Swaps in a minibinder against a Gfo/Idh/MocA-like oxidoreductase domain

The target is a Gfo/Idh/MocA-like oxidoreductase N-terminal domain-containing protein from Rhodospirillaceae.

Target sequence: MIHRKLKIGVIGLGVGEQHVIGYQRIPNVEVTDICDIDPSVLKIVGDRNDVPNRHQNYKQITENPNIDVVSIASYDNCHAIQAISAFENGKHVMIEKPLALNRHEAEAILRAQQDSGRFLSSNLVLRKSPRFQELKNWIAKGYFGEIVTIEGDYLHQILGSLLKVGGGDGILLCNIWRRNPYD

Starting binder: MSEEEKLLEKLRKMNNAMGELKVDYQFTDEDIEKSGSEDAEKKMEKNKKEFEKKMEEIIEKFEQ

Computed backbone of the complex, before any changes:
Amino acid sequence: MIHRKLKIGVIGLGVGEQHVIGYQRIPNVEVTDICDIDPSVLKIVGDRNDVPNRHQNYKQITENPNIDVVSIASYDNCHAIQAISAFENGKHVMIEKPLALNRHEAEAILRAQQDSGRFLSSNLVLRKSPRFQELKNWIAKGYFGEIVTIEGDYLHQILGSLLKVGGGDGILLCNIWRRNPYD
Amino acid sequence: MSEEEKLLEKLRKMNNAMGELKVDYQFTDEDIEKSGSEDAEKKMEKNKKEFEKKMEEIIEKFEQ
Repeated sequence: MIHRKLKIGVIGLGVGEQHVIGYQRIPNVEVTDICDIDPSVLKIVGDRNDVPNRHQNYKQITENPNIDVVSIASYDNCHAIQAISAFENGKHVMIEKPLALNRHEAEAILRAQQDSGRFLSSNLVLRKSPRFQELKNWIAKGYFGEIVTIEGDYLHQILGSLLKVGGGDGILLCNIWRRNPYD
Repeated sequence: MSEEEKLLEKLRKMNNAMGELKVDYQFTDEDIEKSGSEDAEKKMEKNKKEFEKKMEEIIEKFEQ
């Protein structure tokens, strides 16, 4: 069997430290690189989690040929530029919510993902709130006719009416992790 | 699935599980600024231990 570890670089070490800790617990996964613009955060998180390679510039992760996956937990306005850089350099990408600040950025990320053929994962936009659970129950009973499940492993379908009922204006950010859109 | 795809799926499930934890493990800007003080270090260590315990529960589900 192939025993090559999947190597991950994590960008943004506020929330991103959770990712470092979690990923380090998965067999055959190694967090080799971390990045933050704040050198004090970089030292603290790096020392605490025994991560050897520490950078202040995200390109030192996205352009590094030894890294397979880039986990992006930076400030929201940095997600698109960092994800696109990672995809353009052949990396799989994990992005903390939100995927993007607006539709333009979301579409740019998705285009870069399609062009690269790499995996993209983002946290679920809809949550286990009481209001969301009530909507899921109504959908399961057929009140709306078509069912969209966002909590699962696949994006099946997005209904515009769910967006309006679930919380008003905004871009629905879905968990997009399919490598090929026509599976 | 390839072995790489299986690992990527575990990463995705880990991210989803972490997003659903009710324990706020996130360090605030105040926690980071006070890094090095006894109180801040104690809070961070407690939060890390609590998070690790919940991660072990999640990882066990993946390996079964």

All structures here are generated by a model, and every effect on binding is predicted from them rather than measured.

Round 1. The swap is E to K at position 5, in the binder's first helix, where the glutamate rests against target F119 and forms a salt bridge with target R179. The variant scores level with the starting design, which remains the running best. The lysine only grazes target I171, while binder E4 picks up a salt bridge with target R118. The original charge pair appears dispensable, or is compensated nearby.

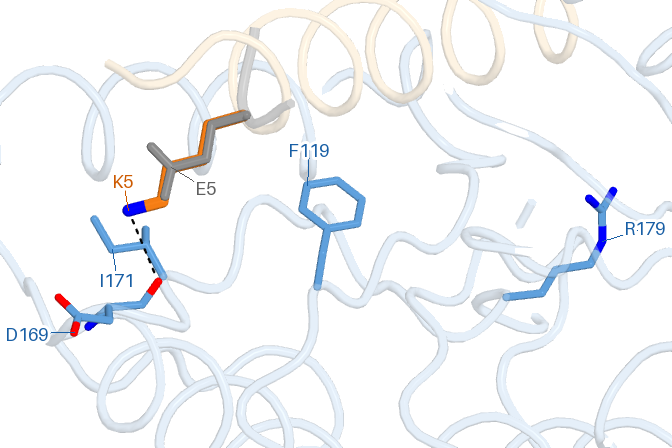
E to K at position 5 near target F119, I171 and R179, with the old side chain gray, the new one orange and target residues blue. The close-ups each come from a single predicted structure, whose polar contacts are dashed; the text counts only contacts that most of the models share.

Round 2. S to T at position 35 changes a first-helix serine that just brushes target I44. Predicted binding is about the same, and the swap is not kept. The threonine has no lasting contact with the target, so its extra methyl group probably has nothing to act on.

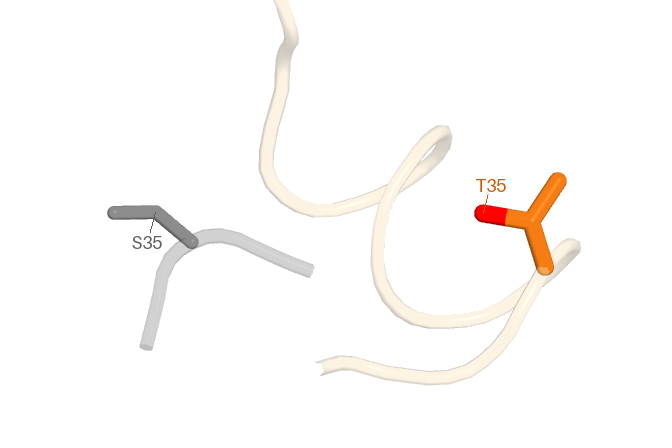
S to T at position 35, with the old binder overlaid on the new pose and no target residue close enough to draw.

Round 3. E to Y at position 5 replaces the glutamate that meets target F119 and R179. The modelled interaction is essentially unchanged, so the running best stays. The tyrosine lies against target F119 and W177, trading a salt bridge for aromatic packing. With acidic, basic and aromatic side chains all scoring alike, this position looks permissive.

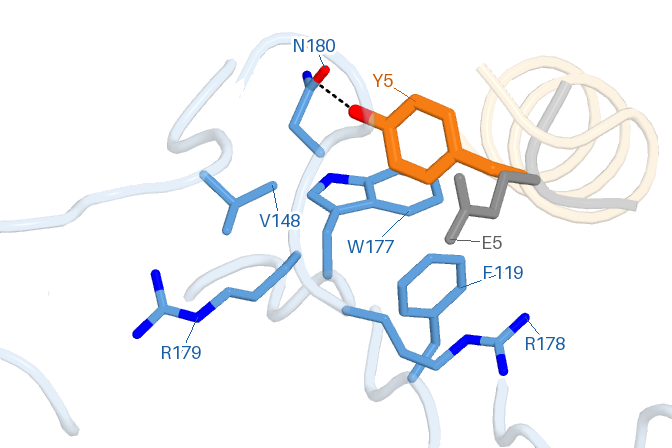
E to Y at position 5, with target residues including F119, W177 and R179.

Round 4. The swap is E to K at position 52, in the second helix, where the glutamate makes only glancing contact with target I21. The modelled interaction gets much stronger, and this becomes the running best. The lysine itself has no steady partner, but the binder settles into a different pose. Binder L8 gains contact with target L6, and binder E20 with target V125. Binder L11 gains target I26 while leaving I8 and V69, and binder Y25 leaves target Q18. The benefit may come from this reseating, though the contacts do not show why the charge reversal causes it.

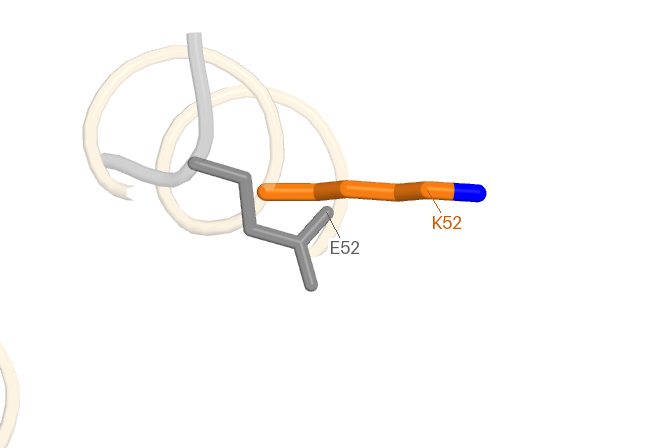
E to K at position 52, with the old binder overlaid on the new pose and no target residue within drawing range.

Round 5. N to H at position 15 alters a first-helix asparagine that sits against target H19 and Y23 and hydrogen bonds to both, with a backbone hydrogen bond to target N123 as well. The variant is predicted to bind far worse than the running best and is dropped. The histidine touches target H19, M94, I95 and N123, but the hydrogen bonds and the Y23 contact are gone. The pose moves, and binder L11 loses target V29 and M94. A rigid ring may fit this space poorly enough to displace the helix.

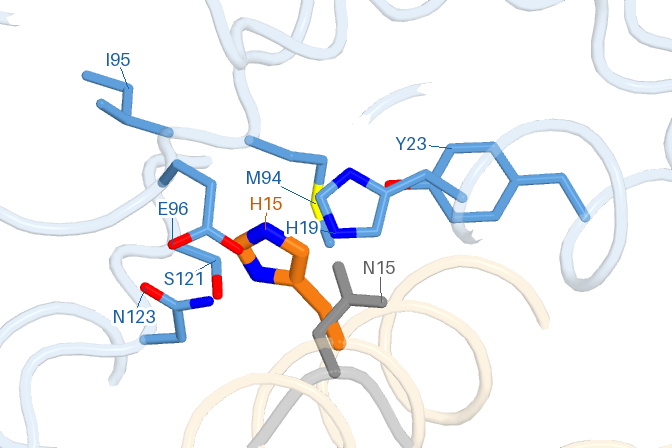
N to H at position 15, among target residues including H19, Y23, M94 and N123.

Round 6. K to F at position 48 changes a second-helix lysine that has no regular contact with the target in the running best. The variant is less likely to bind, by the model, and is set aside. The phenylalanine finds no partner either, and the contacts leave the loss unexplained.

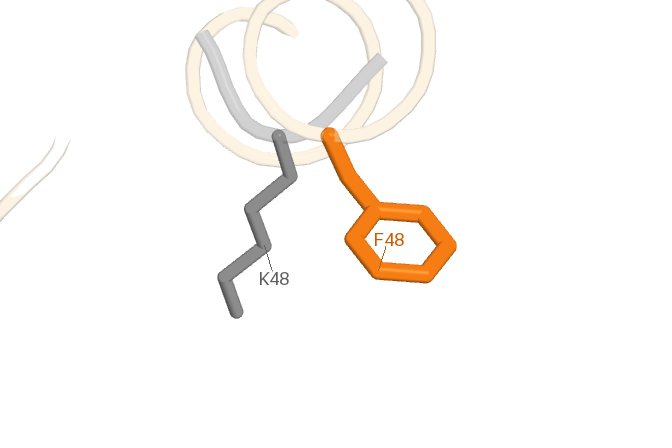
K to F at position 48, with no target residue near enough to show.

Round 7. The swap is E to Q at position 20, in the first helix, where the glutamate lies against target V125 and pairs with the charge of target R127. It scores about even with the running best and is not carried forward. The glutamine hydrogen bonds to the backbone of target L126, and binder N16 to that of target L124. These bonds may offset the lost salt bridge, or the bridge may contribute little.

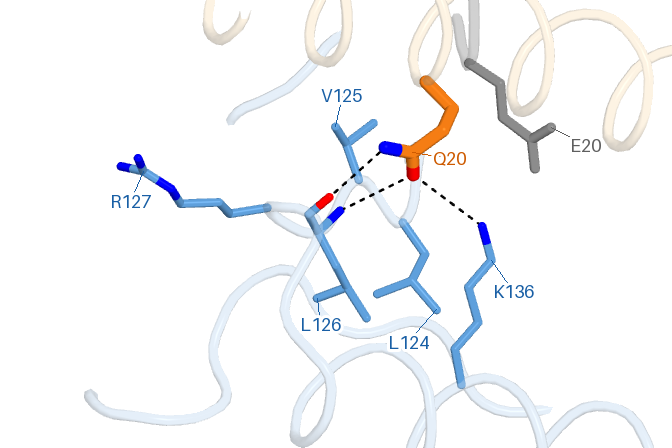
E to Q at position 20, beside target L124, V125, L126 and R127.

Round 8. L to F at position 7 replaces a first-helix leucine nestled against target L6, N28 and V29. Predicted binding is far worse, and the leucine stays. The model cannot place the variant reliably, so there are no new contacts to interpret. Both side chains are hydrophobic, which suggests that the larger, flatter ring is the wrong shape here.

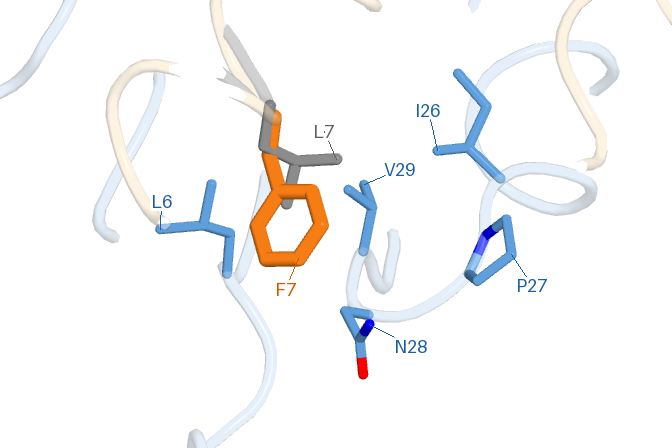
L to F at position 7, with target residues including L6, N28 and V29.

Round 9. I to L at position 59 changes a second-helix isoleucine that leans on G22 and R25 in a target helix. The variant scores far below the running best and is discarded. The leucine keeps R25 but loses G22. Elsewhere, binder L8, L11 and R12 lose target L6, I26 and S121 respectively, despite new polar contacts from binder K22. Isoleucine branches closer to the backbone, which may help it fill the shallow space over the target's glycine.

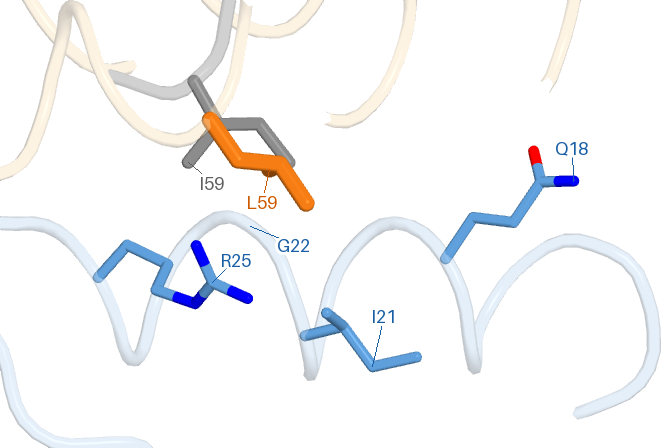
I to L at position 59, facing target Q18, I21, G22 and R25.

Round 10. Two swaps come together in the second helix, K to E at position 54 and M to R at position 55. The lysine has no steady target contact, and the methionine rests on target Q18. The modelled interaction gets much weaker, and neither is kept. E54 also lacks a partner, while R55 stays against Q18 and adds a hydrogen bond to it. Placing a charge where methionine sat may be costly, but the contacts do not explain the drop and neither swap is isolated.

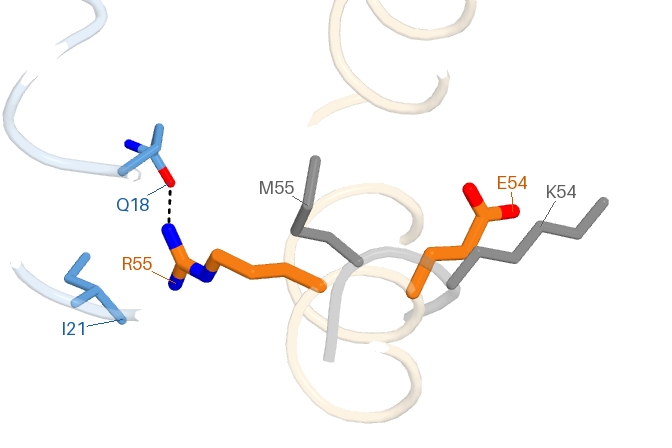
K to E at position 54 and M to R at position 55, with target Q18 and I21.

Round 11. The swaps are L to I at position 8 and E to A at position 20, both in the first helix. The leucine touches target L6, H92 and F119, and the glutamate meets target V125 and R127. Predicted binding hardly moves, so the running best stands. In a shifted pose, the isoleucine keeps H92 and F119 and exchanges L6 for V69 and M94, while the alanine makes no lasting contact. The hydrophobic patch seems to accept either isomer, although the two swaps could be masking each other's effects.

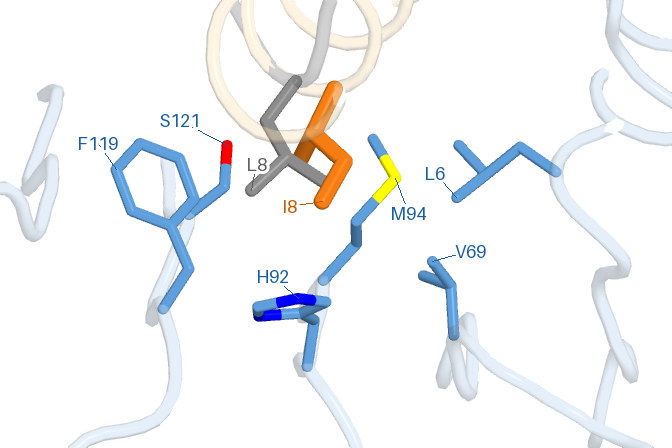
L to I at position 8 near target L6, V69, H92, M94 and F119, with the old binder overlaid on the new pose.

Round 12. N to L at position 15 replaces the asparagine that hydrogen bonds to target H19, Y23 and N123. The variant is about as likely to bind as the running best, by the model, and is not adopted. The leucine loses the side-chain hydrogen bonds but stays against H19 and Y23, reaches target M94 and retains the backbone bond to N123. Leucine resembles asparagine in shape, as histidine does not, so fit may matter more here than polarity.

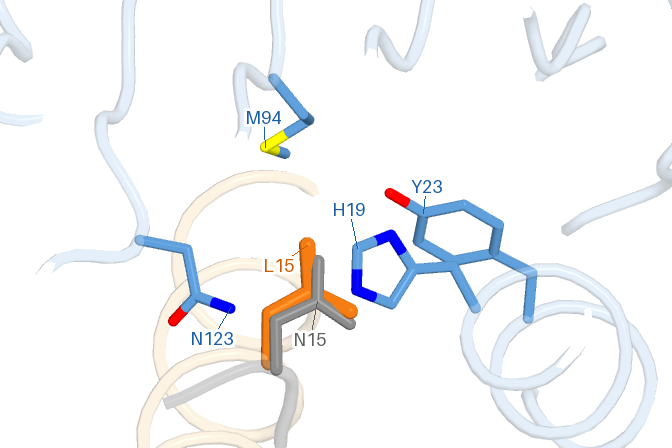
N to L at position 15, with target H19, Y23, M94 and N123.

Round 13. E to R at position 5 is paired with N to R at position 15. In the running best the glutamate only skims target R179, while the asparagine is held against target H19, Y23 and N123. The pair is predicted to bind far worse and is dropped. No dependable pose emerges. Since position 5 tolerates lysine in the starting design, the long, charged arginine at position 15 is the likelier cause, though it is not tested alone.

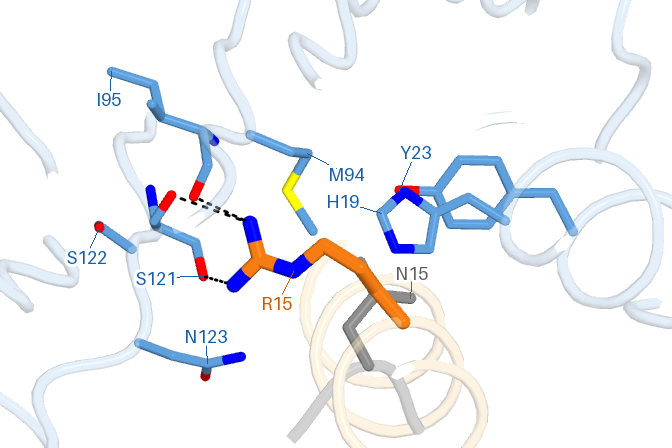
N to R at position 15, among target residues including H19, Y23, M94 and N123.

Round 14. The swaps are V to L at position 23 and T to S at position 28, both in the first helix. The valine rests on target V125, and the threonine has no regular partner. This variant scores above the running best and takes its place, carrying both swaps forward. The leucine only brushes V125 and the serine has no steady contact, so the interface offers no clear explanation. Leucine suits a helix better than valine, which could help, but neither swap can be credited separately.

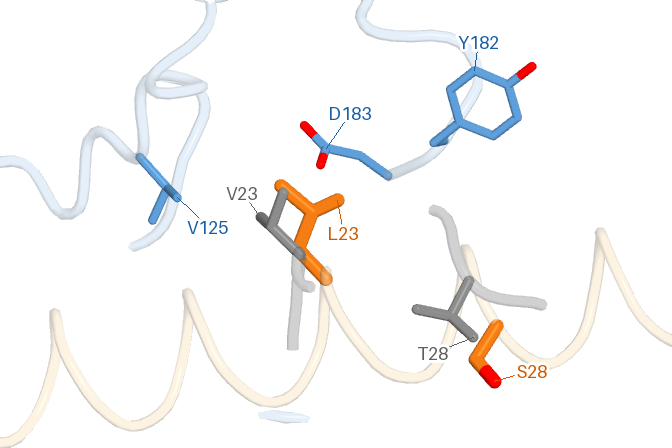
V to L at position 23 and T to S at position 28, with target V125, Y182 and D183.

Round 15. M to N at position 18 comes with E to Q at position 20. The first-helix methionine lies across target Q18 and H19, and the glutamate touches target V125. The variant is much less likely to bind, by the model, and both swaps are discarded. Its placement is too uncertain to read contacts from. Glutamine at position 20 makes little difference in round 7, which points toward the loss of the methionine.

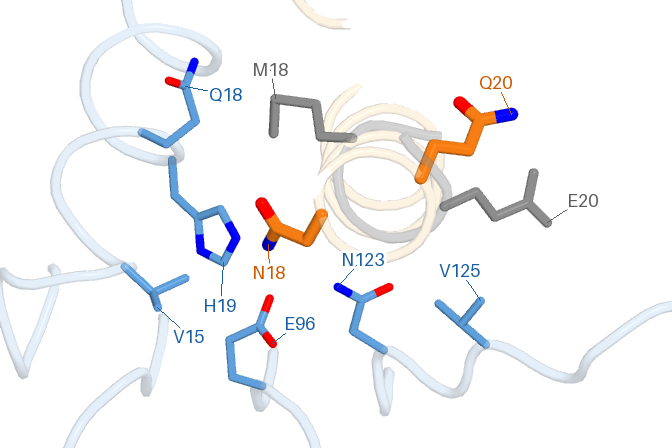
M to N at position 18 and E to Q at position 20, overlaid on the earlier design's pose near target Q18, H19 and V125.

Round 16. The swap is M to N at position 18 alone, again replacing the side chain that covers target Q18 and H19. It scores far below the running best and is not kept. The model finds no trustworthy pose, so this swap is enough to produce a loss like that in round 15. A short, polar amide probably cannot supply the reach and nonpolar surface of methionine.

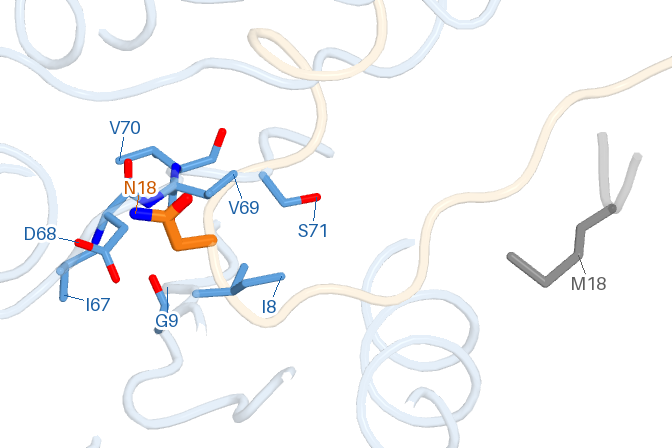
M to N at position 18, overlaid on the earlier design's pose, with target residues including I8, G9, V69 and V70.

Round 17. K to F at position 48 is applied to the current running best, where the lysine still has no steady partner. The modelled interaction gets weaker, as in round 6, and the lysine stays. The phenylalanine again makes no lasting target contact. An exposed aromatic ring or the lost positive charge could be responsible, but the contacts cannot tell.

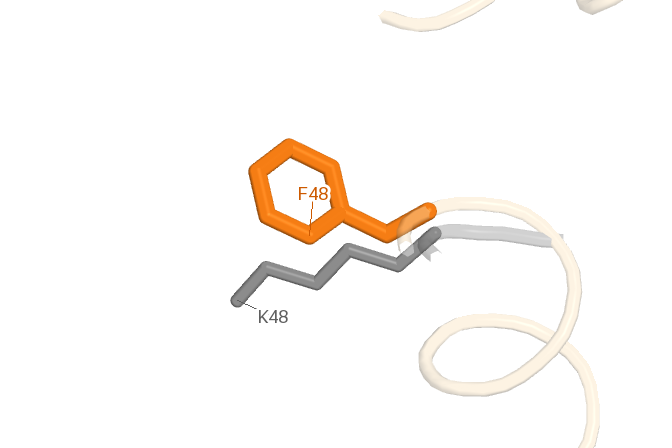
K to F at position 48, with no target residue close enough to draw.

Round 18. L to S at position 8 changes the leucine seated among target L6, V69, H92 and F119. The variant is predicted to bind far worse and is dropped. The model gives it no reliable placement. Isoleucine is tolerated here in round 11, alongside another swap, so serine is probably too small and polar to cover this patch.

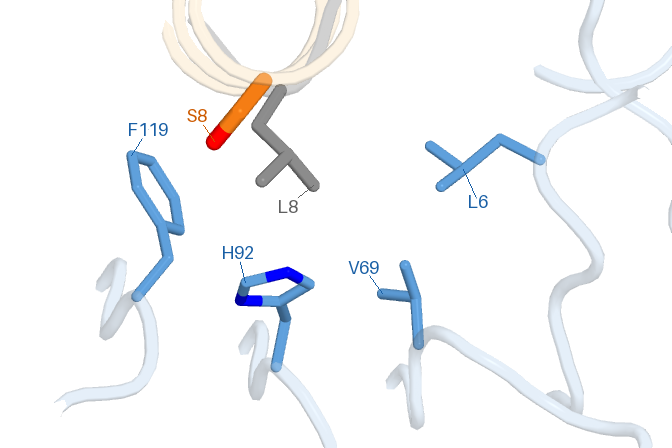
L to S at position 8, overlaid on the earlier design's pose, with target L6, V69, H92 and F119.

The best design overall is the one from round 14. It carries E to K at position 52, V to L at position 23 and T to S at position 28. It is predicted to bind far better than the starting design, and the model is confident in its interface.

Final binder: MSEEEKLLEKLRKMNNAMGELKLDYQFSDEDIEKSGSEDAEKKMEKNKKEFKKKMEEIIEKFEQ

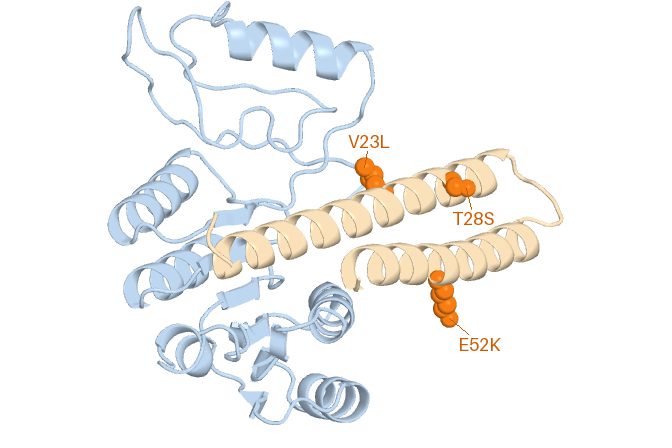
The final complex, with the target pale blue, the binder pale orange and side chains that differ from the start as orange spheres.

The predictions favor a first helix that lays well-fitted nonpolar side chains against the target. Binder L7, L8 and L11 cover a largely hydrophobic surface that includes target L6, V29, V69, H92, M94 and F119. Position 7 prefers leucine to phenylalanine, and position 8 appears to need a leucine-sized aliphatic group. Further along, position 15 suits asparagine or leucine against target Y23, and position 18 favors methionine over target Q18 and H19. Binder L11 and M14 both touch target Y23 and I26, but their requirements are untested.

On the second helix, the model favors isoleucine at position 59, against target G22 and R25. Binder M55 rests on target Q18, and binder E56 and E63 form salt bridges with R25, though none of these is varied alone. Lysine is favored at positions 48 and 52 despite having no steady contacts, so residues outside the interface also deserve attention. Positions 5, 20 and 35 look tolerant.

The predictions argue against aromatic rings at positions 7, 15 and 48, small polar residues at 8 and 18, and leucine at 59. Arginine at 15 or 55 is also suspect, although that evidence comes only from paired swaps.